# Editing an antibody Fv against a Campylobacter coli glycosyltransferase

The target was a glycosyltransferase family 2 protein from Campylobacter coli, possibly a single domain of it: MEIKYDVSIIVPVYNRENLIKPCIDSINAQTLDKSRWEVIFVDDASTDGSVEVIEKLINENINYRIIKREIPSGNASAPRNEGIKASLGKYVFFFGLR

Starting Fv, numbered sequentially along each chain: VH: QVQLQESGPGLVKPSETLSLTCTVSGGSINGVRLYWGWIRQPPGKGLEWIGSIDFSGSTNYNPSLKSRVTISVDTSKNQFSLKMNSMTAADTAVYYCARTITNIEFYDGAVILGNNDYWGQGTLVTVSS VL: QSALTQPPSVSGAPGQRVAISCTGSSASISKYSRVHWYQQLPRTAPKLLIYGSKNRPSGVPDRFSGSQSGTSASLVITGLQPEDEADYFCQSFDRSLRTIVFGTGTKVTVL

Predicted structure:
Amino acid sequence: MEIKYDVSIIVPVYNRENLIKPCIDSINAQTLDKSRWEVIFVDDASTDGSVEVIEKLINENINYRIIKREIPSGNASAPRNEGIKASLGKYVFFFGLR
Amino acid sequence: QVQLQESGPGLVKPSETLSLTCTVSGGSINGVRLYWGWIRQPPGKGLEWIGSIDFSGSTNYNPSLKSRVTISVDTSKNQFSLKMNSMTAADTAVYYCARTITNIEFYDGAVILGNNDYWGQGTLVTVSS
Amino acid sequence: QSALTQPPSVSGAPGQRVAISCTGSSASISKYSRVHWYQQLPRTAPKLLIYGSKNRPSGVPDRFSGSQSGTSASLVITGLQPEDEADYFCQSFDRSLRTIVFGTGTKVTVL
Repeated sequence: MEIKYDVSIIVPVYNRENLIKPCIDSINAQTLDKSRWEVIFVDDASTDGSVEVIEKLINENINYRIIKREIPSGNASAPRNEGIKASLGKYVFFFGLR
Repeated sequence: QVQLQESGPGLVKPSETLSLTCTVSGGSINGVRLYWGWIRQPPGKGLEWIGSIDFSGSTNYNPSLKSRVTISVDTSKNQFSLKMNSMTAADTAVYYCARTITNIEFYDGAVILGNNDYWGQGTLVTVSS
Repeated sequence: QSALTQPPSVSGAPGQRVAISCTGSSASISKYSRVHWYQQLPRTAPKLLIYGSKNRPSGVPDRFSGSQSGTSASLVITGLQPEDEADYFCQSFDRSLRTIVFGTGTKVTVL
């Protein structure tokens, strides 16, 4: 496991296409250097435009990424666990559905 | 700002091994969403993907070429390389290196390789006796 | 291998509209396997023109647009210019083969 960032922000997503951009704007408003953190969206089989919105944002932000499930997990902890497993940050924070 | 440049011999004898190197400048080869690929184009014809490698050394190869191809990465030199065995005249082509961005990752570790946003200028490799 | 299908050529006069189709399968073009487009001027490397089926990178004129429907995609050039004369390739990812696949290529001729 290679640590590349100070912080990983895990953002669980389910059918929140209208909240993705405000979420990113809130994260980007921080004073911390963006090279020191990553954002991992964890999509739990969204059926709205959530994945499309995320795909456009991550094409322009190389340190952001998406992990996706095609079938809902049925497990509230699964998106968080998948985000932690994929993270490359020294510290892990959760943001989103709340 | 990221630039890629192919280097290697332009002439290869039949049955021998092609060896090409791509040097990456203006950015690190160690990007999480980045794959480093080789693509070829026979004169007057279309594009054929050969294979790609990520910073961890994980490779994907075109199944039709897989038995002859090895792609490797040297992070200390910010380079990646192609070796292709048993060259024939049908392998005469312009060889490009390119940076590929991962489009989507899935829970099971599957990925969708996306667009090729930076390309080298290409190098012509001729296979001739 | 399996390639995405494009018409071999299309043509138009300056100022006209041309469209280039790119046809795949459910494995190669789908909700998550988007289509990317490249312009290749004579004797140059391909250049990314459209990504994610419809998005233009910085510096690409808005007369280029892309769309995707089902297992097919389209590149449209409006206001055709002489400098648009080039080869155009589509590209996607085939999820069944786990491979990058390119289209067969389309030569655009400006009359």

All structures and outcomes here were predicted by computation, and none was measured.

## H:Asn30Tyr

The first design edited CDR-H1, where H:Asn30 made a backbone hydrogen bond to target Lys4. (H: and L: mark the binder's heavy and light chains; unprefixed residues are the target's.) Computed binding was essentially unchanged, so the starting Fv remained the parent, the best design so far. The tyrosine hydrogen-bonded to Glu2 and lay against Lys4, but H:Val32 lost Lys4 and H:Arg33 lost Ile62, perhaps cancelling the gain.

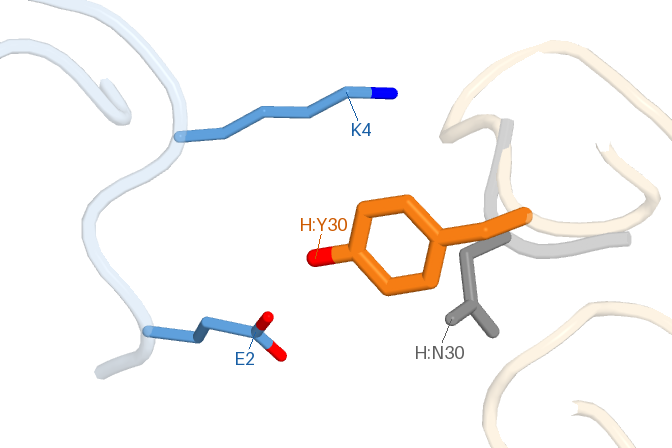
H:Asn30Tyr near Glu2 and Lys4, with the old side chain gray, the new one orange and target residues blue. These views use one predicted model apiece and draw its polar contacts as dashes; the text follows the consensus of the predictions, so the two can differ.

## L:Arg34Ala

L:Arg34, in CDR-L1, formed a salt bridge with Glu55 on a target helix. Alanine was computed to be strongly unfavorable and was rejected. The model could no longer place the Fv reliably, suggesting that this charge pair helped anchor it.

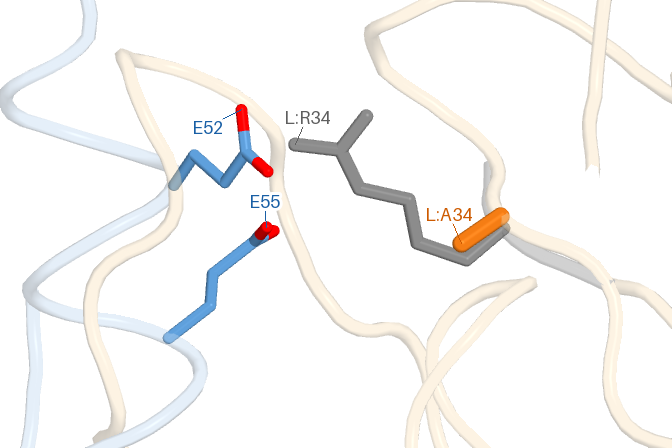
L:Arg34Ala overlaid on the parent's pose, with Glu52 and Glu55.

## H:Arg33Gly/L:Tyr32Trp

H:Arg33, in CDR-H1, hydrogen-bonded to the backbone of Ile58 and Tyr64 and rested against Ile58, Ile62 and Arg65. L:Tyr32, in CDR-L1, hydrogen-bonded to Lys68 and packed against it and Glu70. Computed binding went down sharply, and the parent stayed. No dependable pose emerged. Glycine removed a well-connected side chain, while tryptophan replaced the phenol with a bulkier ring; either could have been responsible.

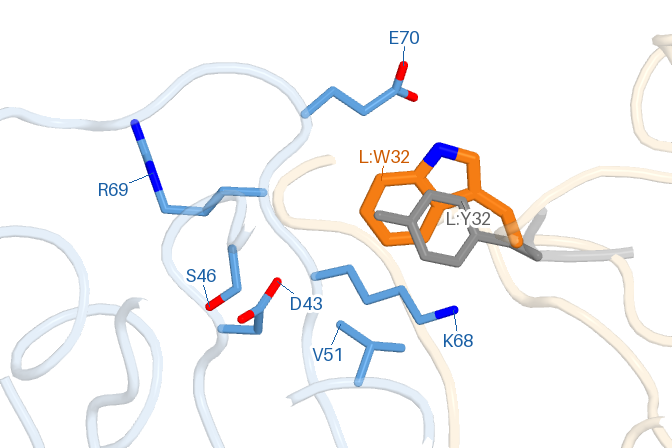
L:Tyr32Trp among Asp43, Ser46, Val51, Lys68, Arg69 and Glu70.

## L:Tyr32Ile/L:Tyr51Ala

This design changed L:Tyr32, the partner of Lys68 and Glu70, together with framework residue L:Tyr51, which lay against Asn59. The pair was expected to reduce affinity greatly and was discarded. The binding mode became uncertain. Losing aromatic surface and hydroxyl groups may have mattered, but the edits could not be judged separately.

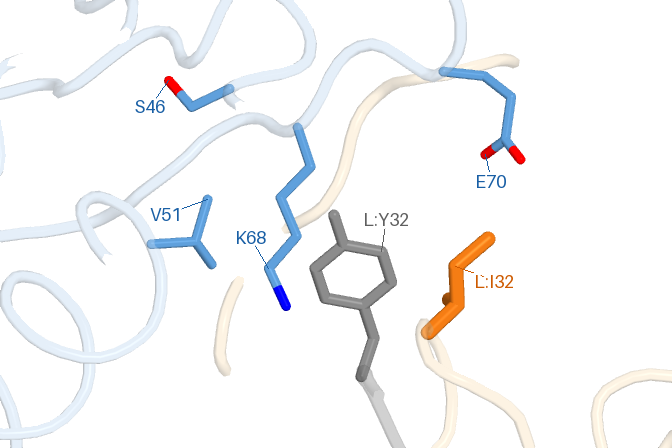
L:Tyr32Ile with Ser46, Val51, Lys68 and Glu70.

## H:Asn103Thr

In CDR-H3, H:Asn103 only grazed Glu55, Ile58 and Ile66. Threonine was computed to be favorable, and this design became the parent. The new residue just brushed Ile58 and Ile66, while H:Ile101 gained packing against Ile62 and H:Val32 lost Lys4. A compact, branched side chain may have helped the loop settle, though the contacts offered no clear explanation.

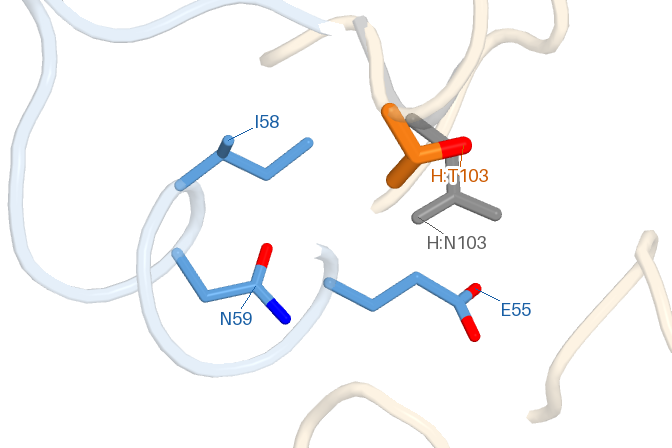
H:Asn103Thr beside Glu55, Ile58 and Asn59.

## H:Phe55Leu

H:Phe55, in CDR-H2, had no consistent contact with the target. Leucine was computed to be neutral and was not kept. It found no stable partner either, so exchanging these hydrophobic residues apparently mattered little, even though H:Asn30 lost its bond to Lys4 and H:Ile101 left Ile62.

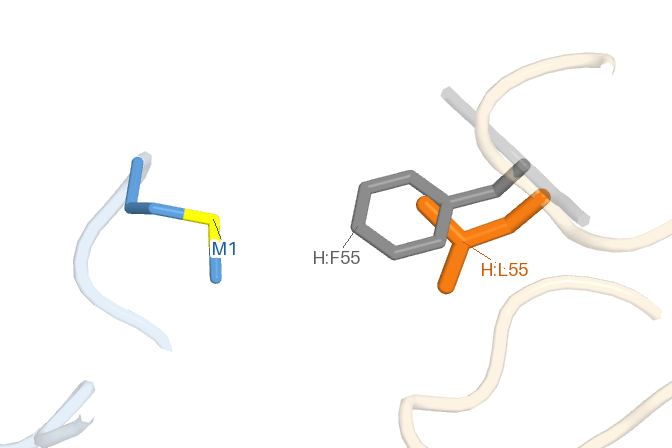
H:Phe55Leu shown with Met1.

## H:Gly31Tyr/H:Tyr107Pro

H:Gly31, in CDR-H1, scarcely reached Lys4. H:Tyr107, in CDR-H3, packed against Val42, Ile67, Lys68, Arg69 and Glu82 and shared a backbone hydrogen bond with Lys68. Computed binding went up, and both edits passed into the new parent.

H:Tyr31 now lay against Ile62, which H:Arg33 and H:Ile101 no longer packed against. H:Pro107 kept Ile67, Arg69 and Glu82 but lost Val42 and Lys68, including the hydrogen bond, and H:Phe106 also left Lys68. Tyrosine may have supplied useful hydrophobic cover and proline a stiffer loop, but this design alone could not divide the credit.

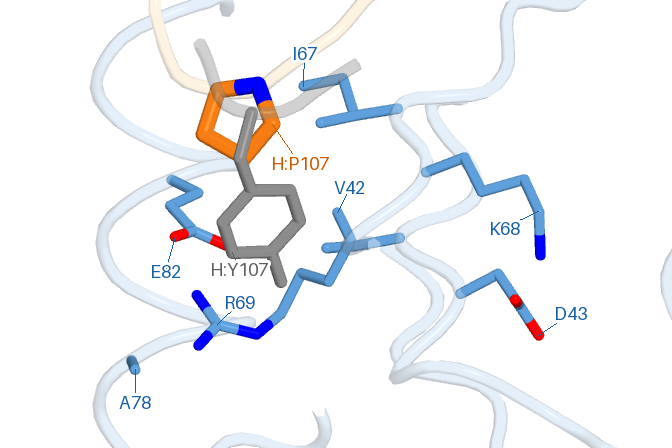
H:Tyr107Pro amid Val42, Asp43, Ile67, Lys68, Arg69, Ala78 and Glu82.

## H:Phe106Met

H:Phe106, in CDR-H3, rested against Glu70 in a target loop. Methionine was expected to reduce affinity, so phenylalanine stayed. The new side chain touched the same residue, leaving the decline unexplained by contacts, although a flexible chain may pack less firmly than a flat ring.

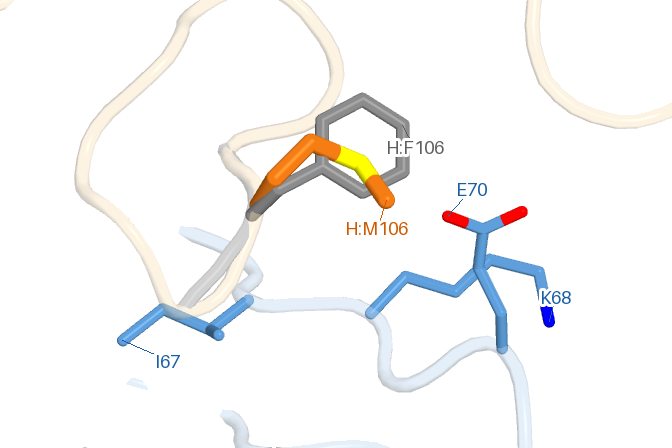
H:Phe106Met with Ile67, Lys68 and Glu70.

## H:Phe55Arg

H:Phe55, still without a regular target partner, was next changed to arginine. The edit was expected to enhance affinity and was carried forward. H:Arg55 formed a salt bridge with Glu2 near the start of the target sequence. Its reach and positive charge probably supplied what both phenylalanine and leucine lacked.

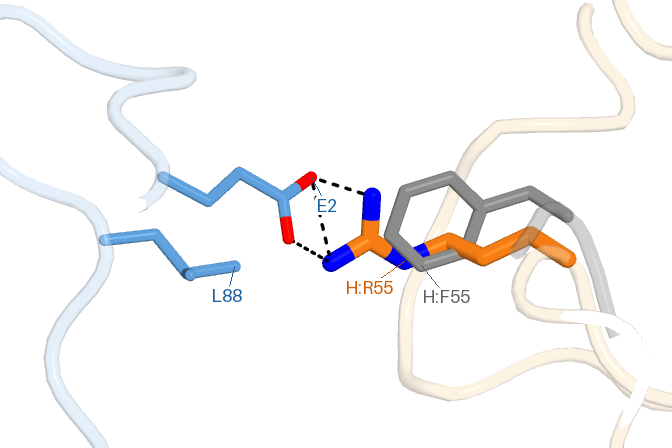
H:Phe55Arg with Glu2 and Leu88.

## H:Pro107Tyr

H:Pro107, which touched Ile67, Arg69 and Glu82, was returned to tyrosine. Computed binding went down, and the parent kept proline. Tyrosine recovered Val42 and Lys68, including the backbone bond. Elsewhere H:Ile104 reached Ile66, L:Tyr32 touched Val51 and hydrogen-bonded to Lys68, and H:Val32 lost Leu88.

A richer set of contacts thus did not mean stronger predicted binding. This reversal isolated proline as beneficial in this background, perhaps because its ring restrained CDR-H3.

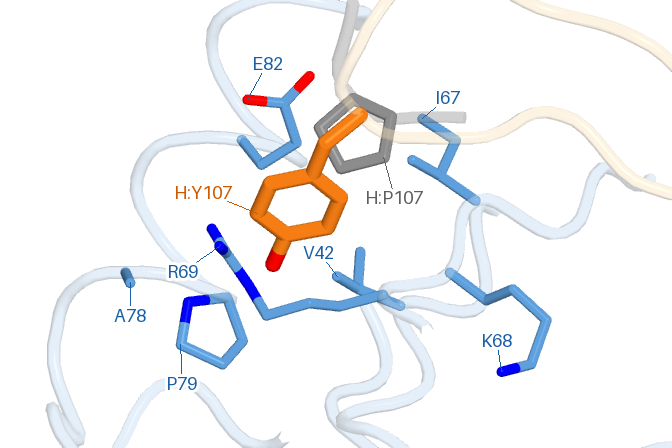
H:Pro107Tyr among Val42, Ile67, Lys68, Arg69, Ala78, Pro79 and Glu82.

## H:Glu105Arg

H:Glu105, in CDR-H3, ran along a target strand, forming a salt bridge with Arg65, backbone hydrogen bonds with Ile66 and Lys68, and packing with Ile67. Reversing its charge was computed to be highly unfavorable, and the parent stood. The model settled on no trustworthy arrangement, plausibly because attraction to Arg65 had become repulsion.

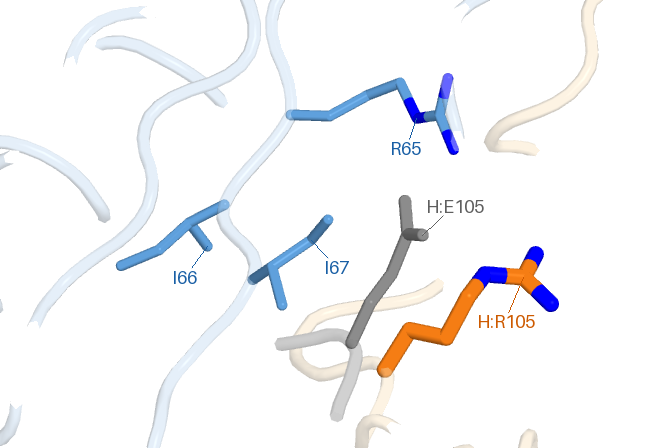
H:Glu105Arg superimposed on the parent's pose, with Arg65, Ile66 and Ile67.

## H:Val32Arg

In CDR-H1, H:Val32 sat against Arg65 and Leu88. With arginine, computed binding went down, so valine was retained. H:Arg32 kept both neighbors but brought a positive charge close to Arg65, a likely penalty. H:Tyr31 also lost packing against Lys4.

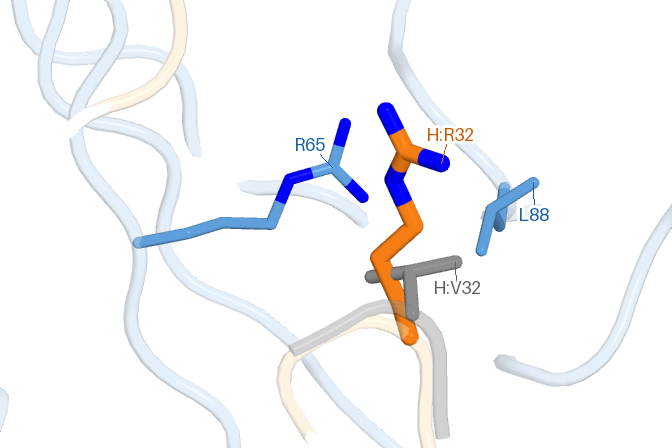
H:Val32Arg next to Arg65 and Leu88.

## H:Thr103Ile

H:Thr103 made only glancing contact with Ile58 and Ile66. Isoleucine was expected to reduce affinity severely and was dropped. No reliable complex was predicted. Since isoleucine is branched like threonine, branching alone was evidently insufficient. The position may need a small polar residue, as asparagine and threonine both are.

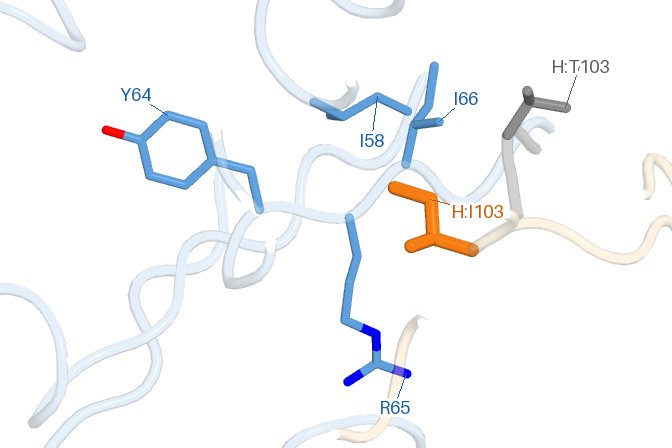
H:Thr103Ile placed on the parent's pose, with Ile58, Tyr64, Arg65 and Ile66.

## H:Glu105Arg/L:Pro57Arg

Here H:Glu105, paired with Arg65 and the adjoining strand, changed alongside L:Pro57, a CDR-L2 residue with no lasting target contact. The combination was computed to be very unfavorable and was not adopted.

H:Arg105 kept the backbone bonds to Ile66 and Lys68 but stood close to the like-charged Arg65, while L:Arg57 hardly reached Glu60. H:Ile104 gained Glu55, L:Tyr51 and L:Asn55 gained Lys56, and H:Val32 lost Leu88. The charge reversal probably dominated, since it had been very damaging alone.

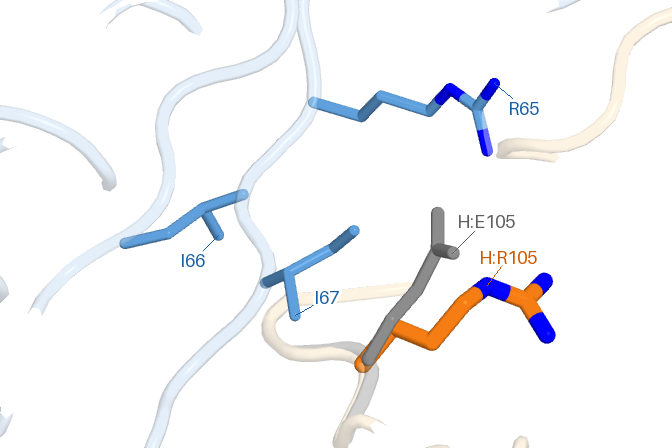
H:Glu105Arg with Arg65, Ile66 and Ile67.

## H:Arg33Ser

In the parent, H:Arg33 hydrogen-bonded to the backbone of Ile58, Asn61 and Tyr64 and lay against Ile58, Ile62 and Arg65. Serine sent computed binding steeply down and was rejected. The Fv's placement became uncertain, probably because serine was too short to reach those backbone groups. Shortening this side chain could also have explained the earlier glycine-containing design's decline.

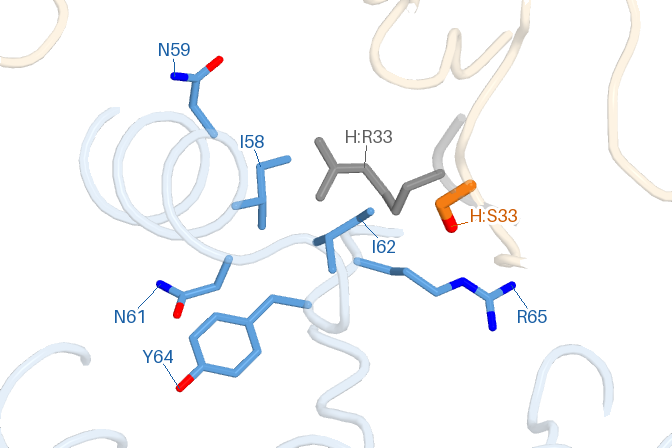
H:Arg33Ser overlaid on the parent's pose, with Ile58, Asn59, Asn61, Ile62, Tyr64 and Arg65.

## The resulting Fv and the target's preferences

The best design carried H:Gly31Tyr/H:Phe55Arg/H:Asn103Thr/H:Tyr107Pro. It had a confidently modelled interface and was expected to enhance affinity greatly over the start.

Final sequence: VH: QVQLQESGPGLVKPSETLSLTCTVSGGSINYVRLYWGWIRQPPGKGLEWIGSIDRSGSTNYNPSLKSRVTISVDTSKNQFSLKMNSMTAADTAVYYCARTITTIEFPDGAVILGNNDYWGQGTLVTVSS VL: QSALTQPPSVSGAPGQRVAISCTGSSASISKYSRVHWYQQLPRTAPKLLIYGSKNRPSGVPDRFSGSQSGTSASLVITGLQPEDEADYFCQSFDRSLRTIVFGTGTKVTVL

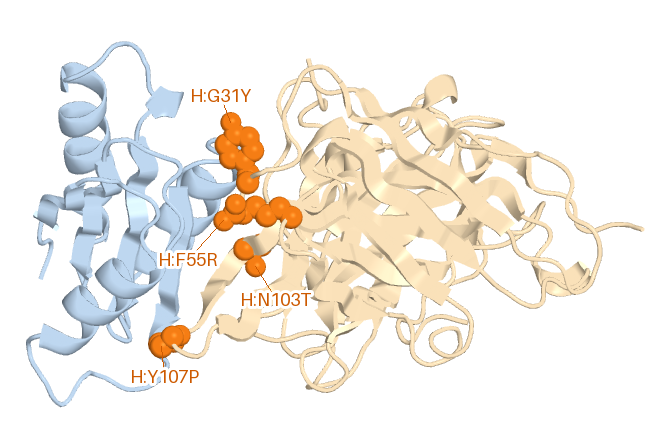
The final complex, with the target pale blue, the binder pale orange and side chains differing from the start as orange spheres.

The predictions favored a core of H:Arg33 reaching the target backbone at Ile58, Asn61 and Tyr64, H:Glu105 pairing with Arg65 and its strand, and L:Arg34 meeting Glu55. At the edge, they favored H:Arg55 opposite Glu2. Salt bridges from L:Lys54 to Glu52 and L:Arg95 to Glu70 were also present, though never tested.

In CDR-H3, the model preferred small, polar H:Thr103, aromatic H:Phe106 against Glu70, and rigid H:Pro107 against Ile67, Arg69 and Glu82. Uncharged H:Val32 suited Arg65 and Leu88. H:Tyr31, L:Tyr32 and L:Tyr51 contributed aromatic packing, but were only ever edited in combinations.

The predictions argued against shortening H:Arg33 or L:Arg34, putting a larger hydrophobic residue at H:103, or adding positive charge beside Arg65 from H:32 or H:105.